Tuning a minibinder for cilia- and flagella-associated protein 20

The starting design is a 63-residue helical minibinder that rests its second helix across a sheet of cilia- and flagella-associated protein 20. Every structure and outcome here is computed, and none has been checked by experiment.

Target: MFKNTFQSGFLSILYSIGSKPLQIWDKKVRNGHIKRITDNDIQSLVLEVEGTNVSTTYITCPADPKKTLGIKLPFLVMIIKNLKKYFTFEVQVLDDKNVRRRFRASNYQSTTRVKPFICTMPMRLDDGWNQIQFNLSDFTRRAYGTNYIETLRVQIHANCRIRRVYFSDRLYSEDELPAEFKLYLPVQNKAKQ

Starting binder: NKEKLREALLDFFDKVIEKFGKDESDAIKIFEVEDIVDEIYEQEDGEKVEKLLKELIKVVLSQ

In silico complex, binder last:
């Protein structure tokens, strides 16, 4: 989808306030829901992904299983609320050996396991809203000894609330983020709306 | 005939989800099945594919 486009700075793939936050995503739901709701902590719309089995309720990007993202930016950033339930996410990348590698992170796994096509690792969420940052080049190098080329697919499972998912060319401090990328929107500044 | 194998594996995976997808404790089994299916898809060696298919059946039938 993005392979033949110029990529620098930020590339957003999900924004909960957008007119069609799941435009490039497909969703699968079993015994759960995926819906846009108001989160009381930030007083704003978020996407809730909730299910009794984390493996069977998820969103995946791109929607077409035969397509790939082609995002070369090495940092994947997710703004996610901890629901105090099991949570899992996956990202699939292409490395310089032309091998597709999946990384799966979960809050119920205690050890990292590396297999030829998938690396599974523990992830801890703080209470409330989290900014989760993945250096995909670093993970690819550390797990497989290979170089990251591009991201092919992002998949986010139950259970979480999502504000934004984006890629960036480096990690930015909170002060450097554009207003639309921040967790809390500046609602008091009505003159600029 | 890799496309036919993929279609059969996707149908099989759908049935695994239907049987186990309602129980939180089965999430690990569903992920394990998915991971073996993906490994079969990436594998080009027919002997390794056959070994993986046997492993897949064992995982589905295990407690």
């Amino acid at each position: 989808m993005f392979k033949n486009t110029f990529q620098s700075g930020f590339l957003s793939i999900l924004y909960s306030i957008g007119s069609k936050p799941l435009q490039i995503w497909d969703k699968k739901v079993r015994n759960g829901h995926i819906k846009r709701i108001t989160d009381n902590d930030i007083q704003s719309l978020v996407l809730e992904v909730e299910g009794t089995n984390v493996s069977t309720t998820y969103i995946t990007c791109p929607a077409d299983p035969k397509k790939t993202l082609g995002i070369k930016l090495p940092f994947l950033v997710m703004i996610i609320k901890n629901l105090k339930k099991y949570f899992t996410f996956e990202v699939q990348v292409l490395d310089d050996k032309n091998v597709r590698r999946r990384f799966r992170a979960s809050n119920y796994q205690s050890t990292t396991r590396v297999k030829p096509f998938i690396c599974t690792m523990p992830m801890r969420l703080d209470d409330g809203w989290n900014q989760i940052q993945f250096n995909l080049s670093d993970f690819t190098r550390r797990a497989y000894g290979t170089n990251y080329i591009e991201t092919l697919r992002v998949q986010i499972h139950a259970n979480c609330r999502i504000r934004r998912v984006y890629f960036s060319d480096r990690l930015y401090s909170e002060d450097e983020l554009p207003a639309e990328f921040k967790l809390y929107l500046p609602v008091q500044n009505k003159a600029k709306q | 005939n890799k496309e036919k194998l993929r279609e059969a594996l996707l149908d099989f995976f759908d049935k695994v989800i239907e049987k186990f997808g309602k129980d939180e404790s089965d999430a690990i089994k569903i992920f394990e099945v998915e991971d073996i299916v993906d490994e079969i898809y990436e594998q080009e060696d027919g002997e390794k594919v056959e070994k993986l298919l046997k492993e897949l059946i064992k995982v589905v039938l295990s407690q």

The end of binder helix 1 and the following loop meet the target's loops at R30, N53 and T56. On helix 2, F31 nestles among target V54, S55, T88, R104 and H157, while E34, D35, D38 and E42 form salt bridges with the target's R100, R102 and R104. Each design mutates the parent, meaning the best binder so far.

Problem: Binder K22 grazes target N31 and T52, D38 pairs with target R102, and E39 and E42 touch target F117, with E42 also bridging to R100. What do K22R, D38Y, E39H and E42Q do to predicted binding?

Solution: They impair it, and the parent stays. No reliable pose emerges. Removing three acids beside an arginine-rich surface may be responsible.

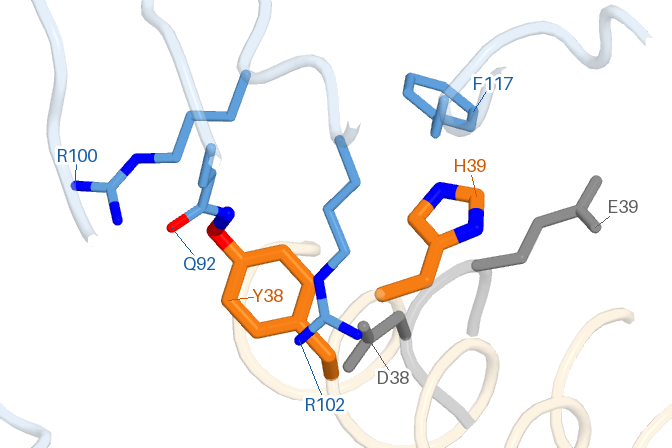
D38Y and E39H near target Q92, R100, R102 and F117, with old side chains gray, new ones orange and target residues blue. Here and below, any dashes link polar atoms that lie close in one sampled model; the discussion ignores those that don't recur across predictions.

Problem: Binder K22 skims target N31 and T52, E24 touches target Y86, and D38 pairs with target R102. Are K22D, E24Q and D38W expected to increase affinity?

Solution: Yes, a large increase is expected, and this becomes the parent. D22 bridges to target R30 and makes a backbone hydrogen bond to T52. Q24 hydrogen-bonds to the target backbone at T52 and V54, and W38 lies against Q92 and R102. Firmer loop contacts may help, but no mutation is isolated.

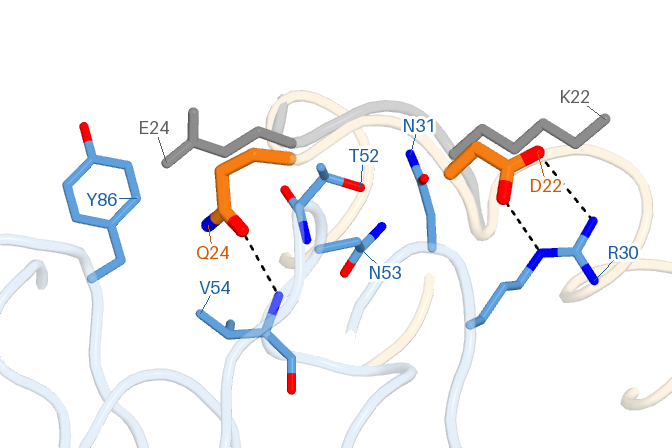
E24Q and K22D near target R30, T52, V54 and Y86.

Problem: Binder F20, ending helix 1, makes a backbone hydrogen bond to target N53. If we introduce F20M, should we expect improvement?

Solution: No, expect a decline, so F20 stays. M20 bonds to target R30 instead, while binder E18 loses its bonds to R30 and G21 its bond to target T56. The ring may help hold this turn in place.

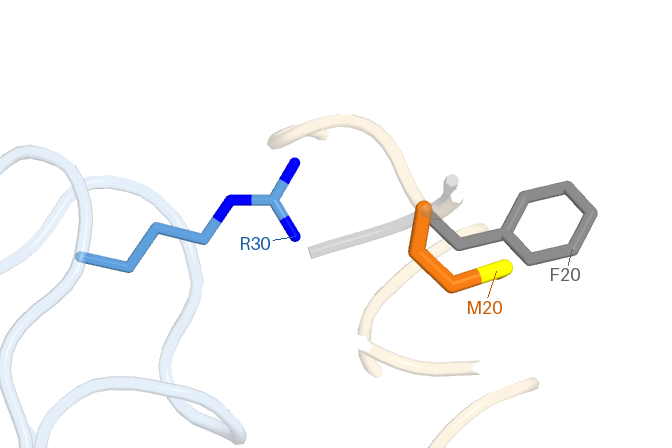
F20M near target R30.

Problem: Binder W38 lies against target Q92 and R102. Should the W38D reversion be expected to bind worse than the parent?

Solution: No, it is predicted to bind better and is carried forward. D38 restores the salt bridge to target R102, which in this setting seems worth more than the ring's packing. The earlier gain therefore did not need tryptophan.

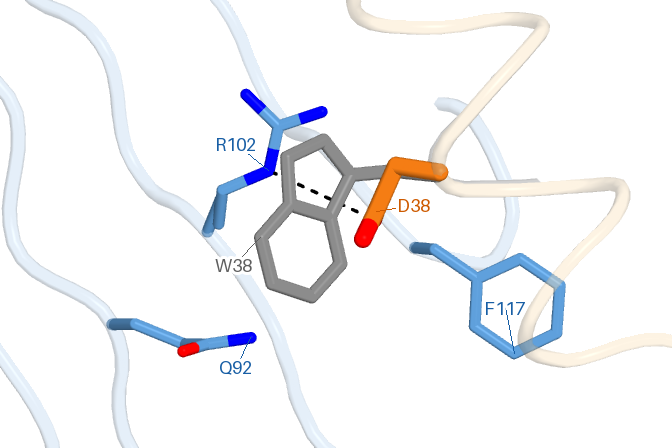
W38D near target Q92, R102 and F117.

Problem: Binder E42 bridges to target R100 and touches F117. Briefly, how does E42Q affect predicted binding?

Solution: It makes no real difference, and the parent is kept. Q42 still touches both target residues and hydrogen-bonds to the R100 backbone, perhaps offsetting the lost charge pair.

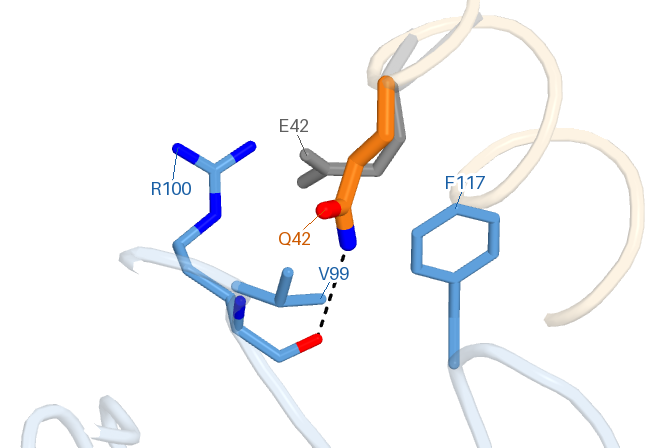
E42Q near target R100 and F117.

Problem: Binder E39 rests against target F117. Is E39F expected to increase affinity?

Solution: No, a large decrease is expected, and E39 stays. The complex cannot be modelled with confidence. The old contact does not explain this, though the site may suit a flexible, polar side chain better than a ring.

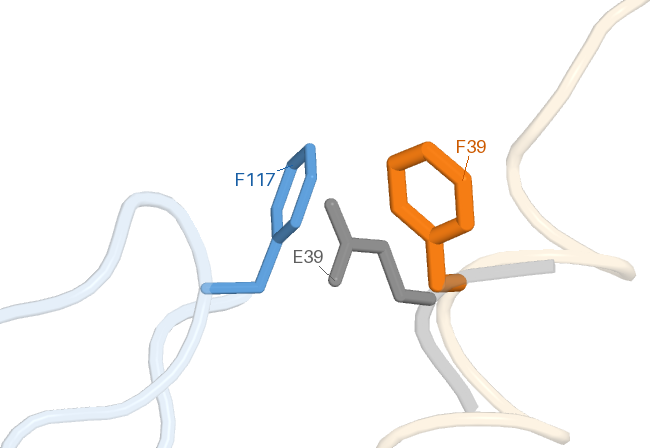
E39F near target F117.

Problem: Binder D22 engages target R30 and T52, I30 touches target S55, F31 sits among target S55, T88, R104 and H157, and D35 bridges to target R102 and R104. Should we expect improvement from D22S, I30L, F31K and D35K?

Solution: No, expect a steep decline, with no dependable pose, so the parent remains. Two new lysines where the binder met target arginines probably cause repulsion, though the blame cannot be divided.

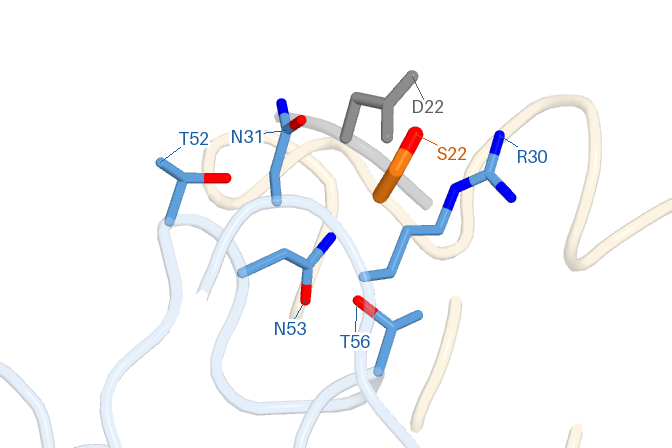
D22S near target R30, N31 and T52, with the variant laid onto the earlier design's pose.

Problem: Binder G21 makes a backbone hydrogen bond to target T56, D38 pairs with target R102, and E39 touches target F117. Should a design with G21Y, D38Q and E39M be expected to bind worse than the parent?

Solution: Yes, far worse in the prediction, and it is dropped. Its placement is uncertain. Tyrosine may strain a turn suited to glycine, but two acids disappear as well.

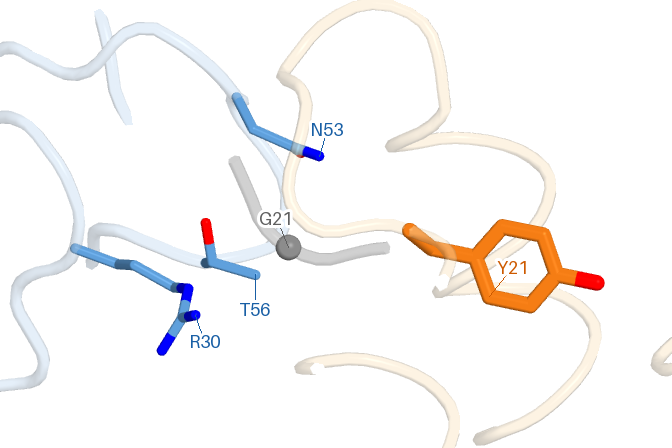
G21Y near target R30, N53 and T56, with the variant laid onto the earlier design's pose.

Problem: Binder D22 engages target R30 and T52, Q24 bonds to the target's V54 backbone, and I30 touches target S55. What do D22K, Q24E and I30V do to predicted binding?

Solution: They leave it about the same, and the parent stands. K22 puts a like charge near target R30, E24 touches T52 and Y86, and V30 keeps the S55 contact. This is the starting sequence with only I30V, so either valine compensates or the bonds at 22 and 24 matter less than they seemed to. The contacts do not settle which.

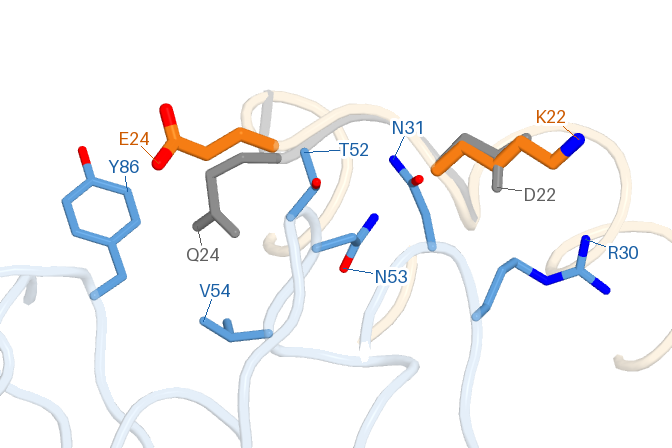
Q24E and D22K near target R30, T52, V54 and Y86.

Problem: Binder I17 brushes target R30 and T56, E18 bridges to R30, and E34 bridges to target R104 while lying near the acidic E90. Are I17Q, E18L and E34Q expected to increase affinity?

Solution: No real change is expected, so none is kept. L18 and Q34 make only glancing contact, while binder Q17 and F20 form backbone bonds to target R30. These bonds, and relief from target E90's charge, may balance the lost salt bridges.

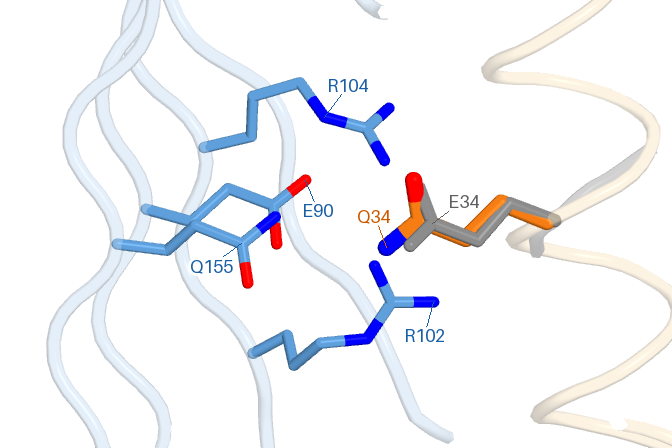
E34Q near target E90, R102, R104 and Q155.

Problem: Binder E18 holds target R30 through a salt bridge and a backbone hydrogen bond. Should we expect improvement from E18D?

Solution: No, expect no meaningful change, and E18 stays. D18 keeps both interactions, so the shorter acid apparently reaches well enough.

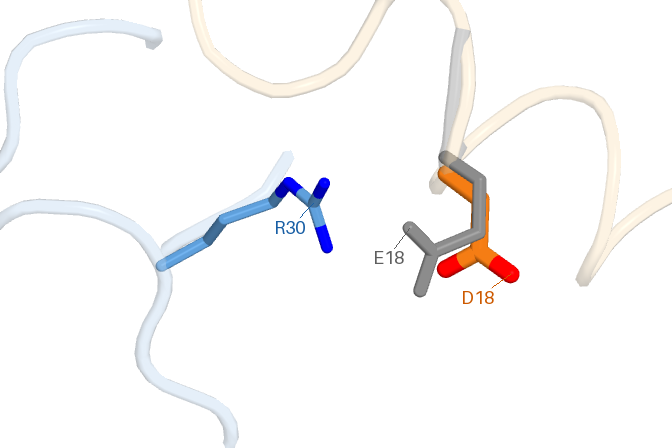
E18D near target R30.

Problem: Binder D38 pairs with target R102, and E42 bridges to target R100 beside F117. Should a design with D38W and E42Q be expected to bind worse than the parent?

Solution: No, it is predicted to bind better and becomes the parent. W38 spreads across target Q92, R100, R102, F117 and I118, Q42 barely reaches the target, and binder E34 switches from R104 to R102. Tryptophan lost to aspartate alongside E42, and E42Q alone was neutral, so the pair seems to cooperate. Giving up the R100 salt bridge may let the ring settle more fully.

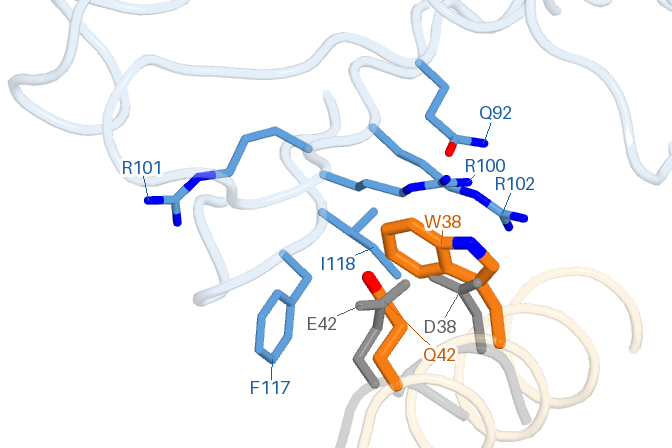
D38W and E42Q near target Q92, R100, R102, F117 and I118.

Problem: Binder D23 makes a backbone bond to target N53, F31 sits against target T88, R104 and H157, E34 bridges to target R102, and D35 to both arginines. What do D23Y, F31M, E34F and D35S do to predicted binding?

Solution: They impair it greatly, and the parent is retained. No trustworthy pose remains. Losing the central ring and three acids together probably removes too much of the interface.

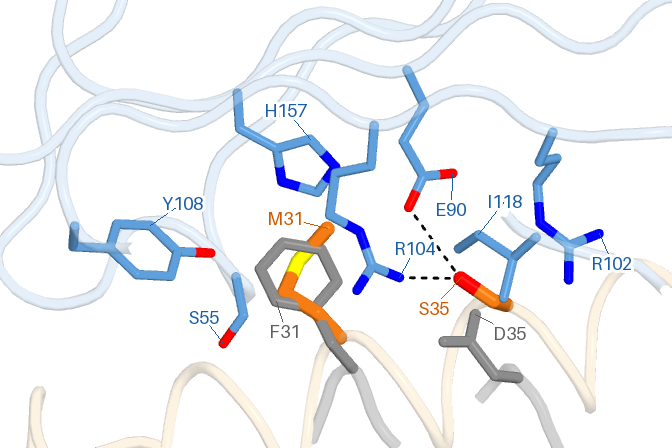
F31M and D35S near target S55, R102, R104 and H157.

Problem: Binder F13, S25 and V37 have no lasting target contact, and Q43 only grazes target F117. Are F13K, S25K, V37I and Q43T expected to increase affinity?

Solution: Yes, an increase is expected, and all four are carried forward. None of the new residues steadily touches the target. Binder Q42 now rests on target F117, while E34 and D35 lose their bridges to R102. These contacts do not explain the gain, which may arise within the binder's fold.

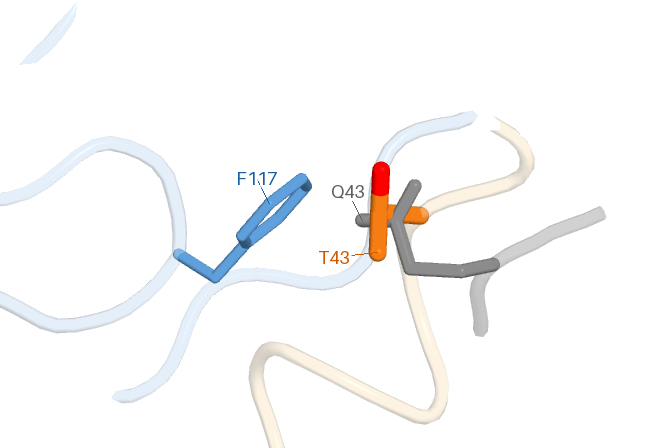
Q43T near target F117.

Problem: Binder D26 brushes target N53, I28 brushes target Y108, and E39 and Q42 lean on target F117. Should we expect improvement from D26N, I28V, E39R and Q42D?

Solution: No, expect a decline, so the parent holds. N26 and V28 lose touch with the target, R39 still meets F117, and D42 bonds to target Q92 and bridges to R100 and R102. Binder F20 and Q24 lose backbone bonds to target N53 and T52, which may outweigh the new salt bridges.

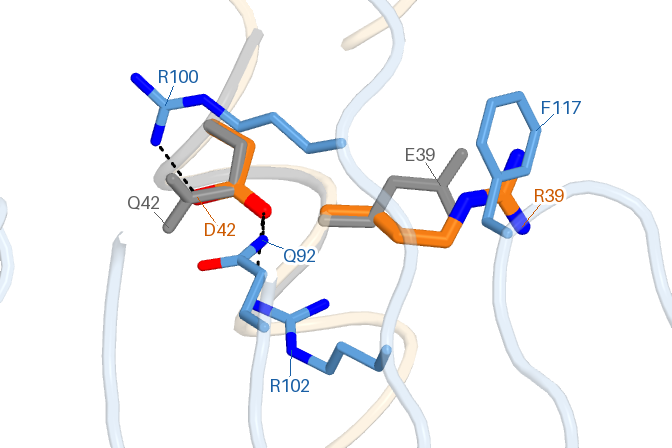
Q42D and E39R near target Q92, R100, R102 and F117, with the old binder laid onto the new pose.

Problem: Binder D22 engages target R30 and T52, I30 touches target S55, F31 sits against target T88, R104 and H157, and D35 meets target R104 and I118. Should a design with D22G, I30G, F31Y and D35F be expected to bind worse than the parent?

Solution: Yes, it is predicted to be far worse and is set aside. No convincing pose is found. Glycine may loosen helix 2, and the larger side chains at 31 and 35 may crowd the interface.

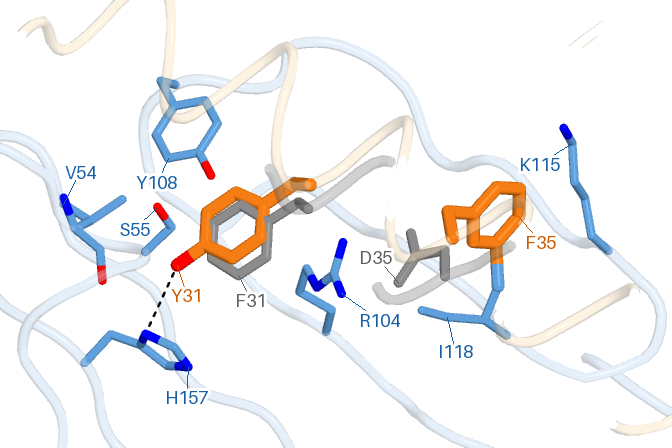
F31Y and D35F near target S55, R104, I118 and H157.

Problem: Binder V49, in helix 3, has no persistent target contact. What does V49I do to predicted binding?

Solution: Essentially nothing, and V49 stays. I49 also makes no steady contact, so the extra carbon seems to be tolerated away from the interface.

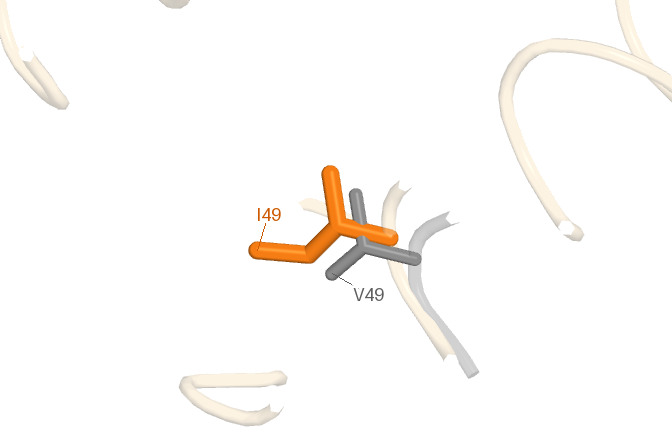
V49I, with no target residue close enough to be drawn.

The best design carries F13K, K22D, E24Q, S25K, V37I, D38W, E42Q and Q43T. It is predicted to bind far better than the start, with a confidently modelled interface.

Final binder: NKEKLREALLDFKDKVIEKFGDDQKDAIKIFEVEDIIWEIYQTEDGEKVEKLLKELIKVVLSQ

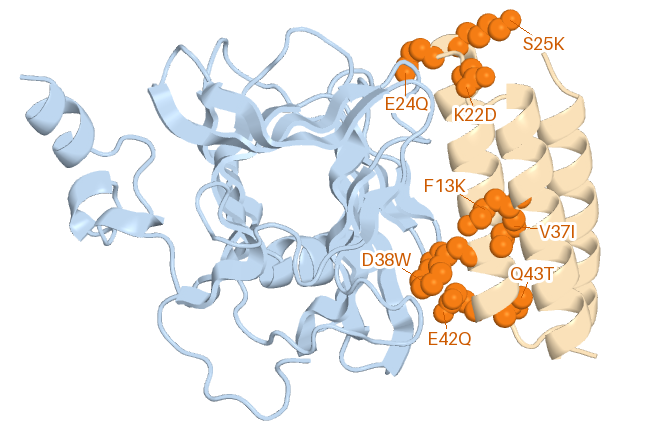
The whole final complex, with the target pale blue, the binder pale orange and side chains that differ from the start as orange spheres.

The predictions favor keeping binder F31 against target S55, T88, R104 and H157, and an acid at 35 beside target R104. Designs replacing both fare far worse, although neither is changed alone. Near target R100, R102 and F117, they favor tryptophan at 38 with neutral glutamine at 42, whereas aspartate does better at 38 when 42 is glutamate. Binder E39 is best left in place, and phenylalanine there is especially damaging.

At the target's loops, the predictions favor F20 and a glycine turn at 21 that preserve backbone hydrogen bonds to N53 and T56. Binder D22 and Q24 add bonds, but their necessity is unproven, and either acid serves at 18. The predictions argue against lysines facing the target's arginines at binder 31 and 35, and extra salt bridges do not always raise predicted affinity.